# Binder side chains and a protein disulfide-isomerase

A histidine sits in one strand of the target, with an alanine before it and an arginine and a valine after it. The protein is a disulfide-isomerase from Rhodopirellula, possibly just one domain of it.

Target sequence: MAAMTVFIGLVSSTASAEMPIIGKVVSSLSASKVARPSATELVSADTPMWHDDFDSGWAAARRSGRPMLIFITSEDCRFCDAMKQNTFCDASIRSRLANGFVPIILRPDTNPNILARIPVTTYPTTLLAVPRGKVIAHRVGYQPPDRLHELLGLAPSSPN

The starting minibinder, 93 residues long: QGNPFNYQIEMTFFDPKTGQEILLSDESYQVLMKNPKLRKFFKKVFKDPEIYDAFAKKMFENIDKIKKMSPKELEAFILKMIEKNPLLKKAYQ

In silico complex, binder last:
């Protein structure tokens, strides 16, 4: 009960940060001092660098040879918020993304051109794509950590 | 074109209380999304917790049958399920 009480208390205390923390999932990847000017220099192994622009994420994928994990989200979306809080805050997911993927977060209001080209009908939608841009997995709906690990496992383990 | 990438789409429903999930195949997804009213309906399902809970409850109650349905049978089942449930019917209109 102590661990559960602490967990409930932490959930309650995140009420004051419920809007900023969720919006800061993108901010945590871009803690503006670290991510913007020298993104690769200051990135810790356990802190993924989320791109909020498709072109910048795709360029990073081409440079690194890493596959893209693309999270398509919207405002006022219960399961988008659940993925941000549960799945993308999961330590093993964060470590895996930081060390093997280029994570990209897209919203229709800030990324209309690329999202016009993807058949997104509902949110959340999660894509896995190779560096050349081919999408190899497209999932509609909430993805808990175990399901996201399965999705990430579909990525080629080797560039050849 | 509608799908600029050569890939398959999976639509998932997840019950966090039980850990159960339903994965709808790409073929089923494509059949469902051909109907513009169903596209709009699914937007509401994923956005509104009350609509989601009502829809998902019926899907999970019938999971063994749904696993055996063809895409056309699944569409018919979903439309019939919507018609029988006042909340889902309202959301569908």
């Amino acid at each position: 009960m102590a661990a559960m009480t602490v967990f409930i208390g932490l959930v309650s205390s995140t009420a004051s940060a419920e809007m900023p923390i969720i919006g800061k999932v993108v901010s945590s990847l871009s803690a503006s001092k670290v991510a913007r000017p020298s993104a690769t220099e200051l990135v810790s192994a356990d802190t993924p660098m989320w791109h909020d622009d498709f072109d910048s994420g795709w360029a990073a994928a081409r440079r690194s040879g890493r596959p893209m994990l693309i999270f398509i989200t919207s405002e006022d979306c219960r399961f988008c918020d659940a993925m941000k809080q549960n799945t993308f805050c999961d330590a093993s997911i964060r470590s895996r993304l930081a060390n093997g993927f280029v994570p990209i977060i897209l919203r229709p209001d800030t990324n209309p051109n690329i999202l016009a080209r993807i058949p997104v009908t509902t949110y959340p939608t999660t894509l896995l794509a190779v560096p050349r841009g081919k999408v190899i997995a497209h999932r509609v709906g909430y993805q808990p950590p175990d399901r996201l690990h399965e999705l990430l496992g579909l990525a080629p383990s080797s560039p050849n | 074109q509608g799908n600029p990438f050569n890939y398959q789409i999976e639509m998932t429903f997840f019950d966090p209380k039980t850990g159960q999930e339903i994965l709808l195949s790409d073929e089923s997804y494509q059949v469902l999304m051909k109907n513009p009213k169903l596209r709009k309906f699914f937007k509401k399902v994923f956005k509104d917790p009350e609509i989601y809970d009502a829809f998902a409850k019926k899907m999970f109650e019938n999971i063994d049958k749904i696993k055996k349905m063809s895409p056309k049978e699944l569409e018919a089942f979903i439309l019939k399920m919507i018609e029988k449930n006042p909340l889902l019917k309202k959301a569908y209109q």

All structures and outcomes here come from computation, and none from the bench. Each round makes replacements in the binder, working from the best design so far.

## The binder's first strand

Round 1 makes Ile9→Ser. The old isoleucine has no contacts to describe, because the starting design cannot be placed reliably on the target. The replacement is predicted to strengthen binding greatly and is carried forward. Ser9 lies against the target's His138 and hydrogen-bonds to it. A small hydroxyl side chain probably lets the binder's strand approach where a bulky hydrocarbon does not.

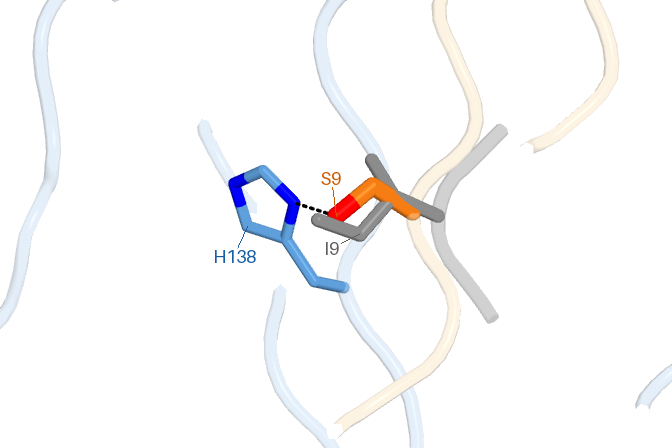
Ile9→Ser beside the target's His138, with the old side chain in gray, the new one in orange and target residues in blue. Throughout, dashed lines are the polar contacts of just the one model drawn; only those that persist from model to model count as bonds in the text.

## The helices and the N-terminal loop

Round 2 pairs Phe46→Met in the second helix with Ile63→Glu in the third. Phe46 covers the target's Thr122, Val140 and Gly141, while Ile63 has no lasting contact. Computed binding goes down, and the pair is dropped. The binder shifts, Met46 keeps only Thr122, and Glu63 finds no partner. A flexible chain may cover this patch less well than a ring, though the added charge could also matter.

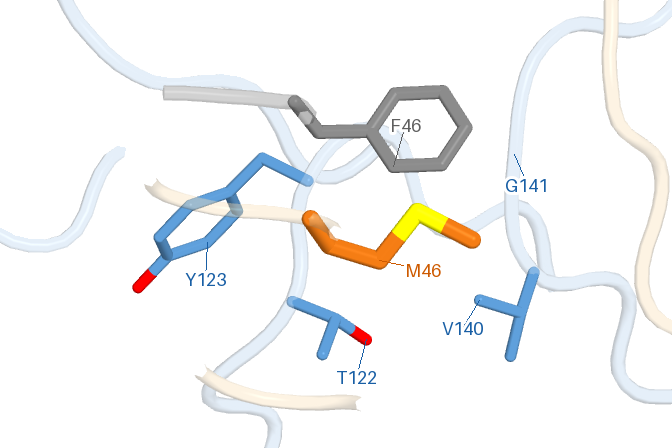
Phe46→Met with the target's Thr122, Tyr123, Val140 and Gly141.

Round 3 tries Asn6→Gln in the N-terminal loop and Lys67→Val in the third helix. Asn6 grazes the target's Lys134 and Val135, and Lys67 makes no steady contact. The variant underperforms in silico and is set aside. In a shifted pose, Gln6 just brushes Lys134 and Val67 meets the target's Ile8. These small changes do not explain the loss.

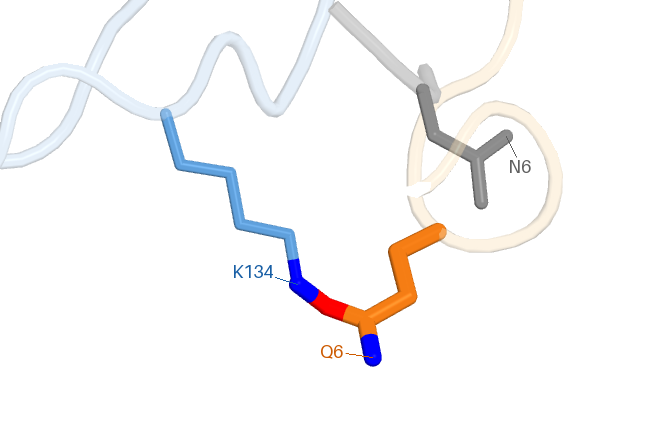
Asn6→Gln near the target's Lys134.

In round 4, the same loop receives Pro4→Leu and Tyr7→Val. The proline is not engaged, whereas the tyrosine rests on the target's Val135, Ile136 and His138. The predicted effect is positive, and both are kept. As the binder resettles, Leu4 reaches the target's Pro119, and Val7 adds Ala137 to the tyrosine's contacts. Compact valine plausibly suits this largely nonpolar stretch, but the two contributions cannot be separated here.

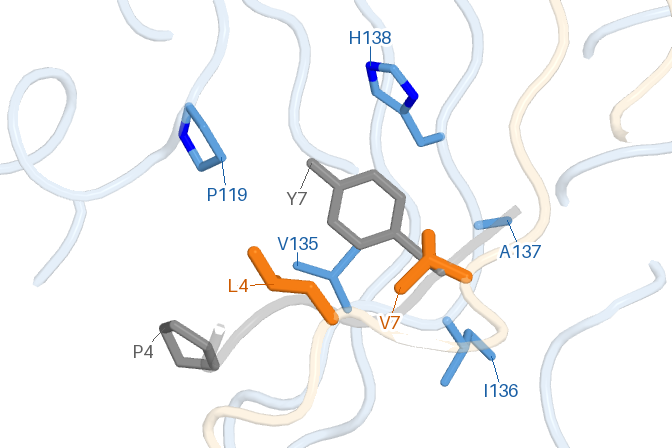
Tyr7→Val and Pro4→Leu with the target's Pro119, Val135, Ile136, Ala137 and His138.

## The two strands and their neighbors

Round 5 combines Leu24→Arg in the second strand with Lys68→Tyr in the third helix. Neither old residue holds steadily to the target. The pair is predicted to destabilize the complex severely and is discarded. No trustworthy pose remains, and the earlier contacts offer no explanation.

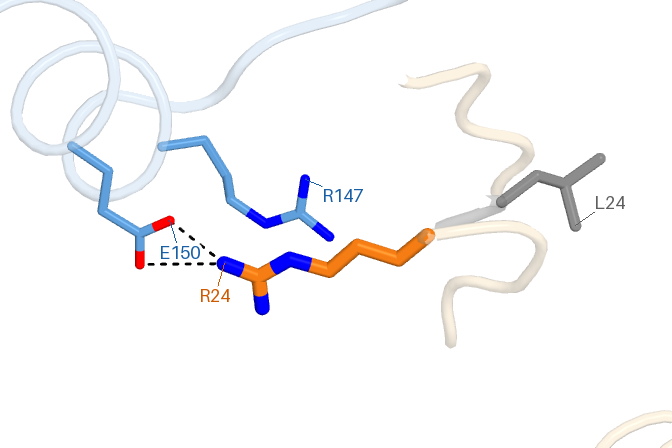
Leu24→Arg with the target's Arg147 and Glu150.

Round 6 brings Ser9→His and Gly19→Leu. Ser9 is hydrogen-bonded to the target's His138, while Gly19, in the second strand, has no regular partner. Computed binding falls sharply, so neither stays. The model can no longer dock the binder with confidence. Histidine may be too large at position 9, or losing glycine's flexibility may strain the binder.

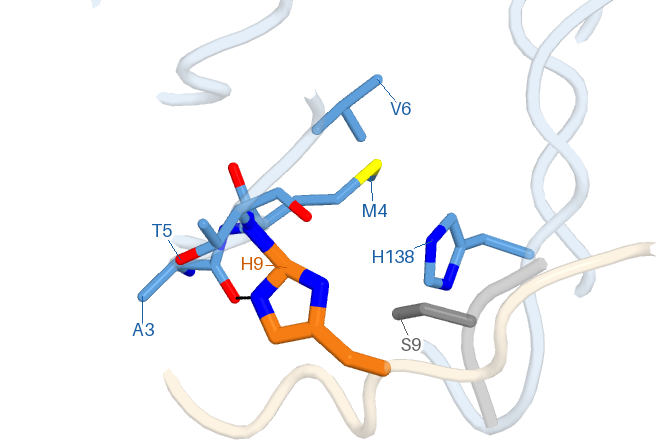
Ser9→His with the target's Ala3, Met4, Thr5, Val6 and His138.

Round 7 makes Ser9→Leu alone, replacing that same partner of the target's His138. It is predicted to weaken binding drastically, and serine stays. Again there is no dependable pose, and this time a single replacement is responsible. Isoleucine, histidine and leucine are all larger than serine and lack its hydroxyl, which suggests a need for small size, that particular hydrogen bond, or both.

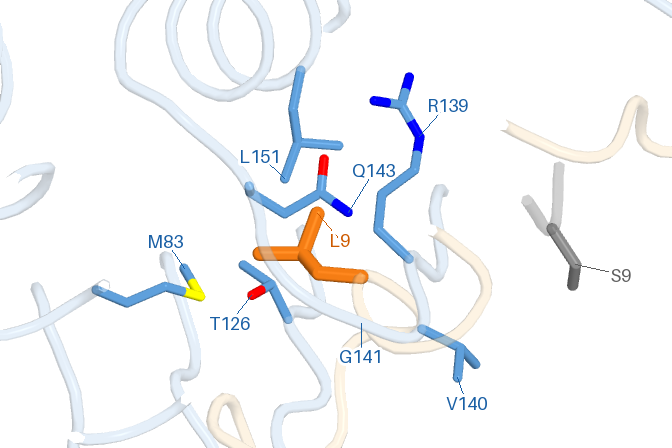
Ser9→Leu laid onto the earlier pose, with target residues including Arg139, Val140, Gly141 and Gln143.

Round 8 changes two aromatics, with Phe14→Trp in the first strand and Tyr29→Lys in the first helix. Phe14 leans on the target's Phe79 and Tyr142, and Tyr29 on its His138 and Val140. This design underperforms badly in silico and goes no further. Its placement is too uncertain to read. Tryptophan may overfill the aromatic patch, or lysine may be a poor substitute for a ring beside valine.

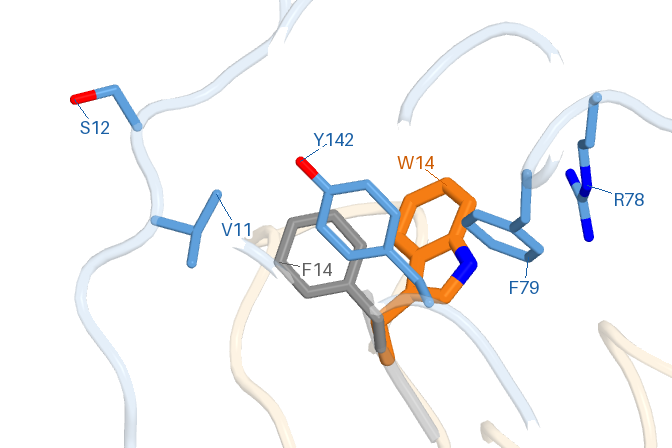
Phe14→Trp laid onto the earlier pose, with target residues including Arg78, Phe79 and Tyr142.

## The loop and the flanks of the strands

Round 9 is Leu4→Ala, shortening the side chain that touches the target's Pro119. Computed binding is essentially unchanged, and the leucine is retained. Ala4 loses that contact, while the binder moves and its Phe5 picks up the target's Lys134. The leucine contact thus looks dispensable, perhaps because the loop can rearrange.

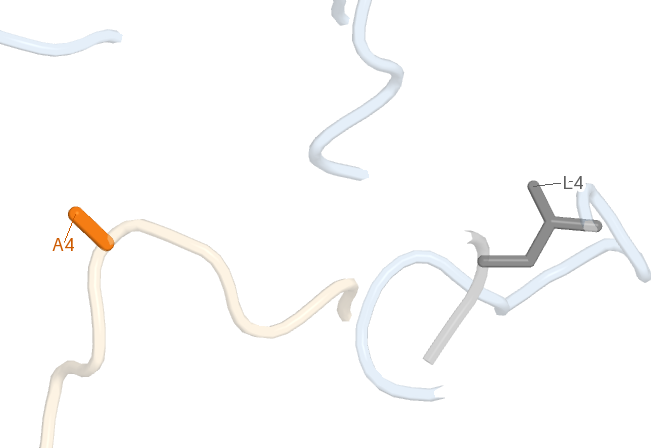
Leu4→Ala, with no target residue close enough to be drawn.

Round 10 introduces Glu21→Lys in the second strand and Ser25→Gly in the following loop. Glu21 sits against the target's Pro144 and forms a salt bridge with Arg147, although the like-charged Asp146 is close by. Ser25 has no stable contact. The predicted effect is strongly negative, and the pair is rejected. In the altered pose, Lys21 keeps only Pro144, and Gly25 skims the target's Met4. Reversing the charge beside Arg147 is a likely cause, though glycine could also loosen the loop.

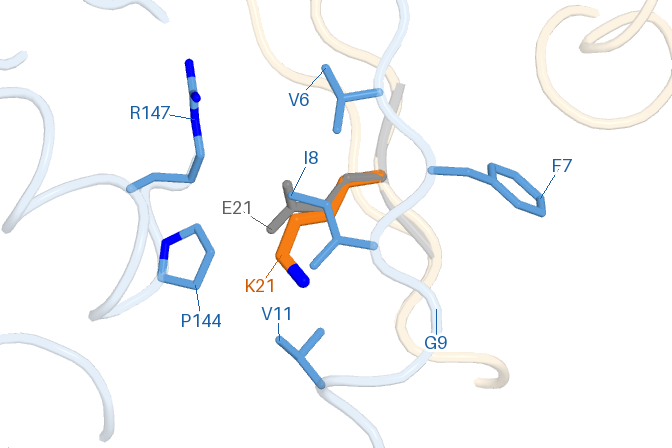
Glu21→Lys with target residues including Pro144 and Arg147.

Round 11 makes Leu4→Ile along with Ser28→Asn in the first helix. Leu4 contacts the target's Pro119, and Ser28 has no consistent partner. The variant outperforms in silico and becomes the best design so far. The pose moves, leaving Ile4 without a steady contact and Asn28 only brushing the target's Ile8. Neither accounts for the gain, which may come from how the whole binder sits.

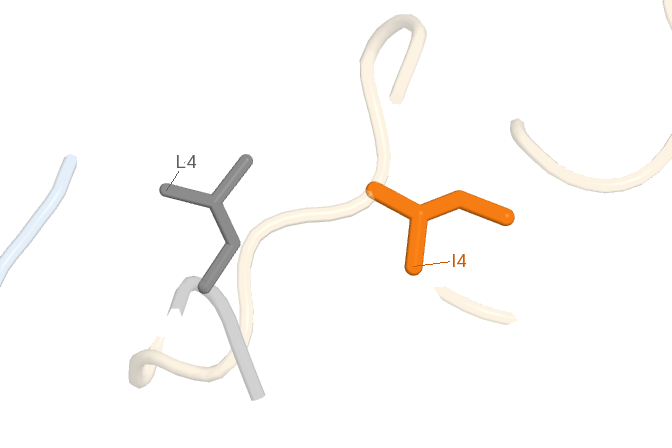
Leu4→Ile, with no target residue near enough to appear.

## Strand pairing and the contacts around it

Round 12 tests Glu10→Met in the first strand. Glu10 makes backbone hydrogen bonds with the target's His138 and Val140, and lies along Arg139 in a salt bridge. The predicted effect is about neutral, so glutamate remains. With some movement of the binder, Met10 preserves the backbone bonds and touches the target's Arg139 and Phe7. Nonpolar contact may make up for the salt bridge, or the backbone may do most of the work.

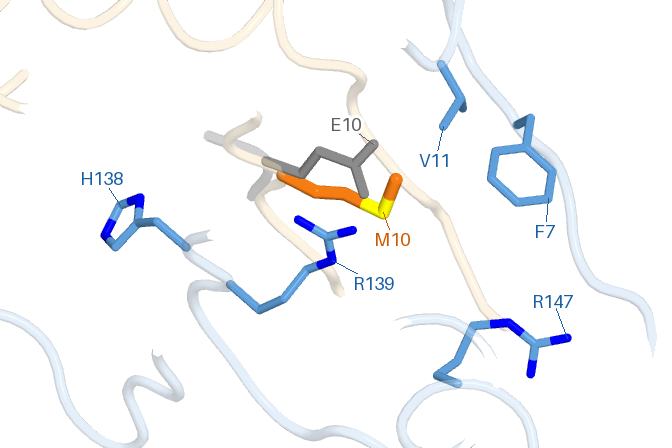
Glu10→Met with target residues including Phe7, His138 and Arg139.

Round 13 applies Phe14→Ala and, in the nearby loop, Lys17→Ala. Phe14 lies against the target's Phe79 and Tyr142, while Lys17 is unengaged. The pair is predicted to weaken binding and is not kept. Ala14 retains Phe79 alone, and Ala17 stays free. As the pose shifts, the binder's Thr12 loses its hydrogen bonds to the target backbone at Val140 and Tyr142, and its Ile63 leaves the target's Val6. Together with round 8, this suggests that phenylalanine is a good size here, though neither round isolates it.

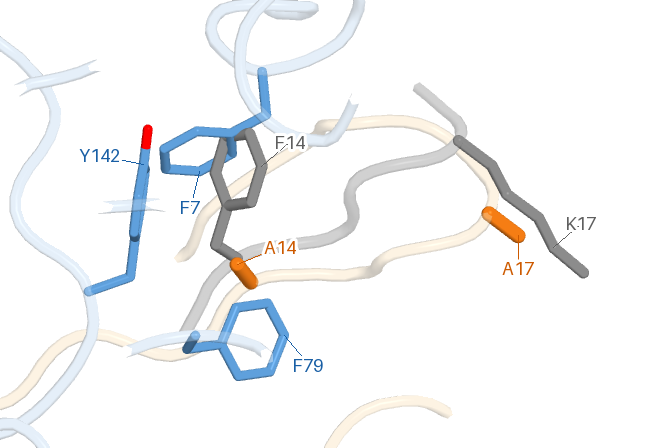
Phe14→Ala and Lys17→Ala with the target's Phe7, Phe79 and Tyr142.

Round 14 makes Lys67→Phe, where the lysine now rests on the target's Val6. Computed binding drops, and lysine stays. Phe67 finds no steady contact. The binder shifts so that its Ile63 loses the target's Ile8, although its Phe5 gains the target's Val120. With valine also part of a weaker variant, this helix position may prefer a long, flexible, charged side chain to a hydrophobic one.

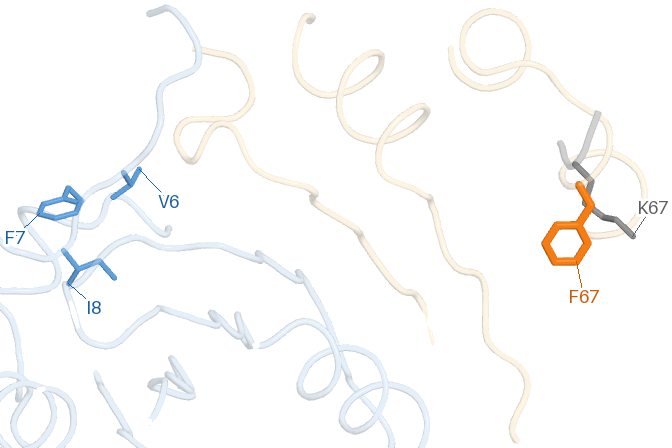
Lys67→Phe with the target's Val6, Phe7 and Ile8.

Round 15 combines Glu10→Lys and Glu21→Leu. Glu10 pairs with the target's backbone at His138 and Val140 and forms a salt bridge to Arg139. Glu21 now pairs with the target's backbone at Met4 and Val6, touches Thr5 and Pro144, and holds its salt bridge to Arg147. The changes are predicted to destabilize the complex greatly and are discarded. No credible pose survives. Since methionine is tolerated at position 10, the likelier causes are a positive charge facing Arg139, the loss of the acid facing Arg147, or both.

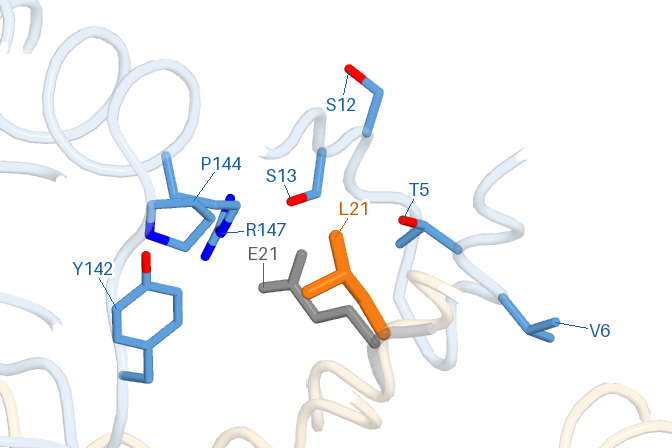
Glu21→Leu laid onto the earlier pose, with target residues including Thr5, Val6, Pro144 and Arg147.

## What the target wants from a binder

The best design overall comes from round 11 and differs from the start by Pro4→Ile, Tyr7→Val, Ile9→Ser and Ser28→Asn. It has a confidently modelled interface and is predicted to bind far better than the starting design.

Its sequence: QGNIFNVQSEMTFFDPKTGQEILLSDENYQVLMKNPKLRKFFKKVFKDPEIYDAFAKKMFENIDKIKKMSPKELEAFILKMIEKNPLLKKAYQ

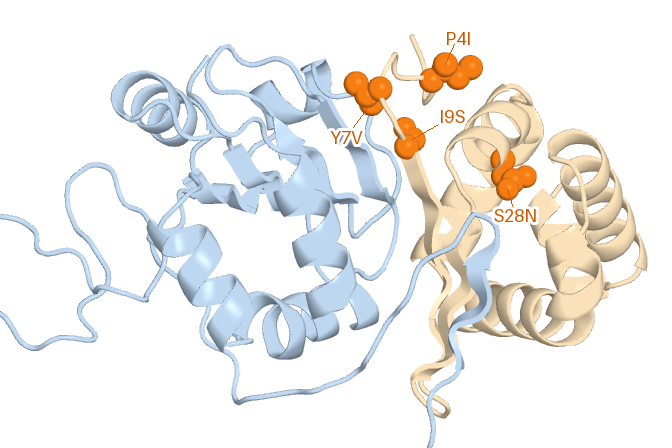
The whole final complex, with the target in pale blue, the binder in pale orange and the side chains that differ from the start as orange spheres.

The predictions favor a binder that pairs backbone to backbone with two target strands. Binder residues 8, 10 and 12 run along the target's His138 to Val140, and residues 21, 23 and 25 along its Met4 to Ile8. The clearest side-chain preference is a small serine at binder position 9, hydrogen-bonded to the target's His138.

Evidence from paired replacements also favors an acid at 21 facing the target's Arg147, phenylalanine at 14 against its Phe79 and Tyr142, and phenylalanine at 46 over its Thr122 and Val140. On the same tentative footing, valine suits position 7 beside the target's Val135 and Ile136, and tyrosine suits 29 beside its His138. Position 10 accepts glutamate or methionine, and position 4 appears permissive.

The modelled outcomes argue against bulk at binder position 9, lysines facing the target's arginines, and a hydrophobic substitute for Lys67. They also advise care with residues that seem idle, since changing Leu24 and Lys68 together is enough to lose the predicted pose.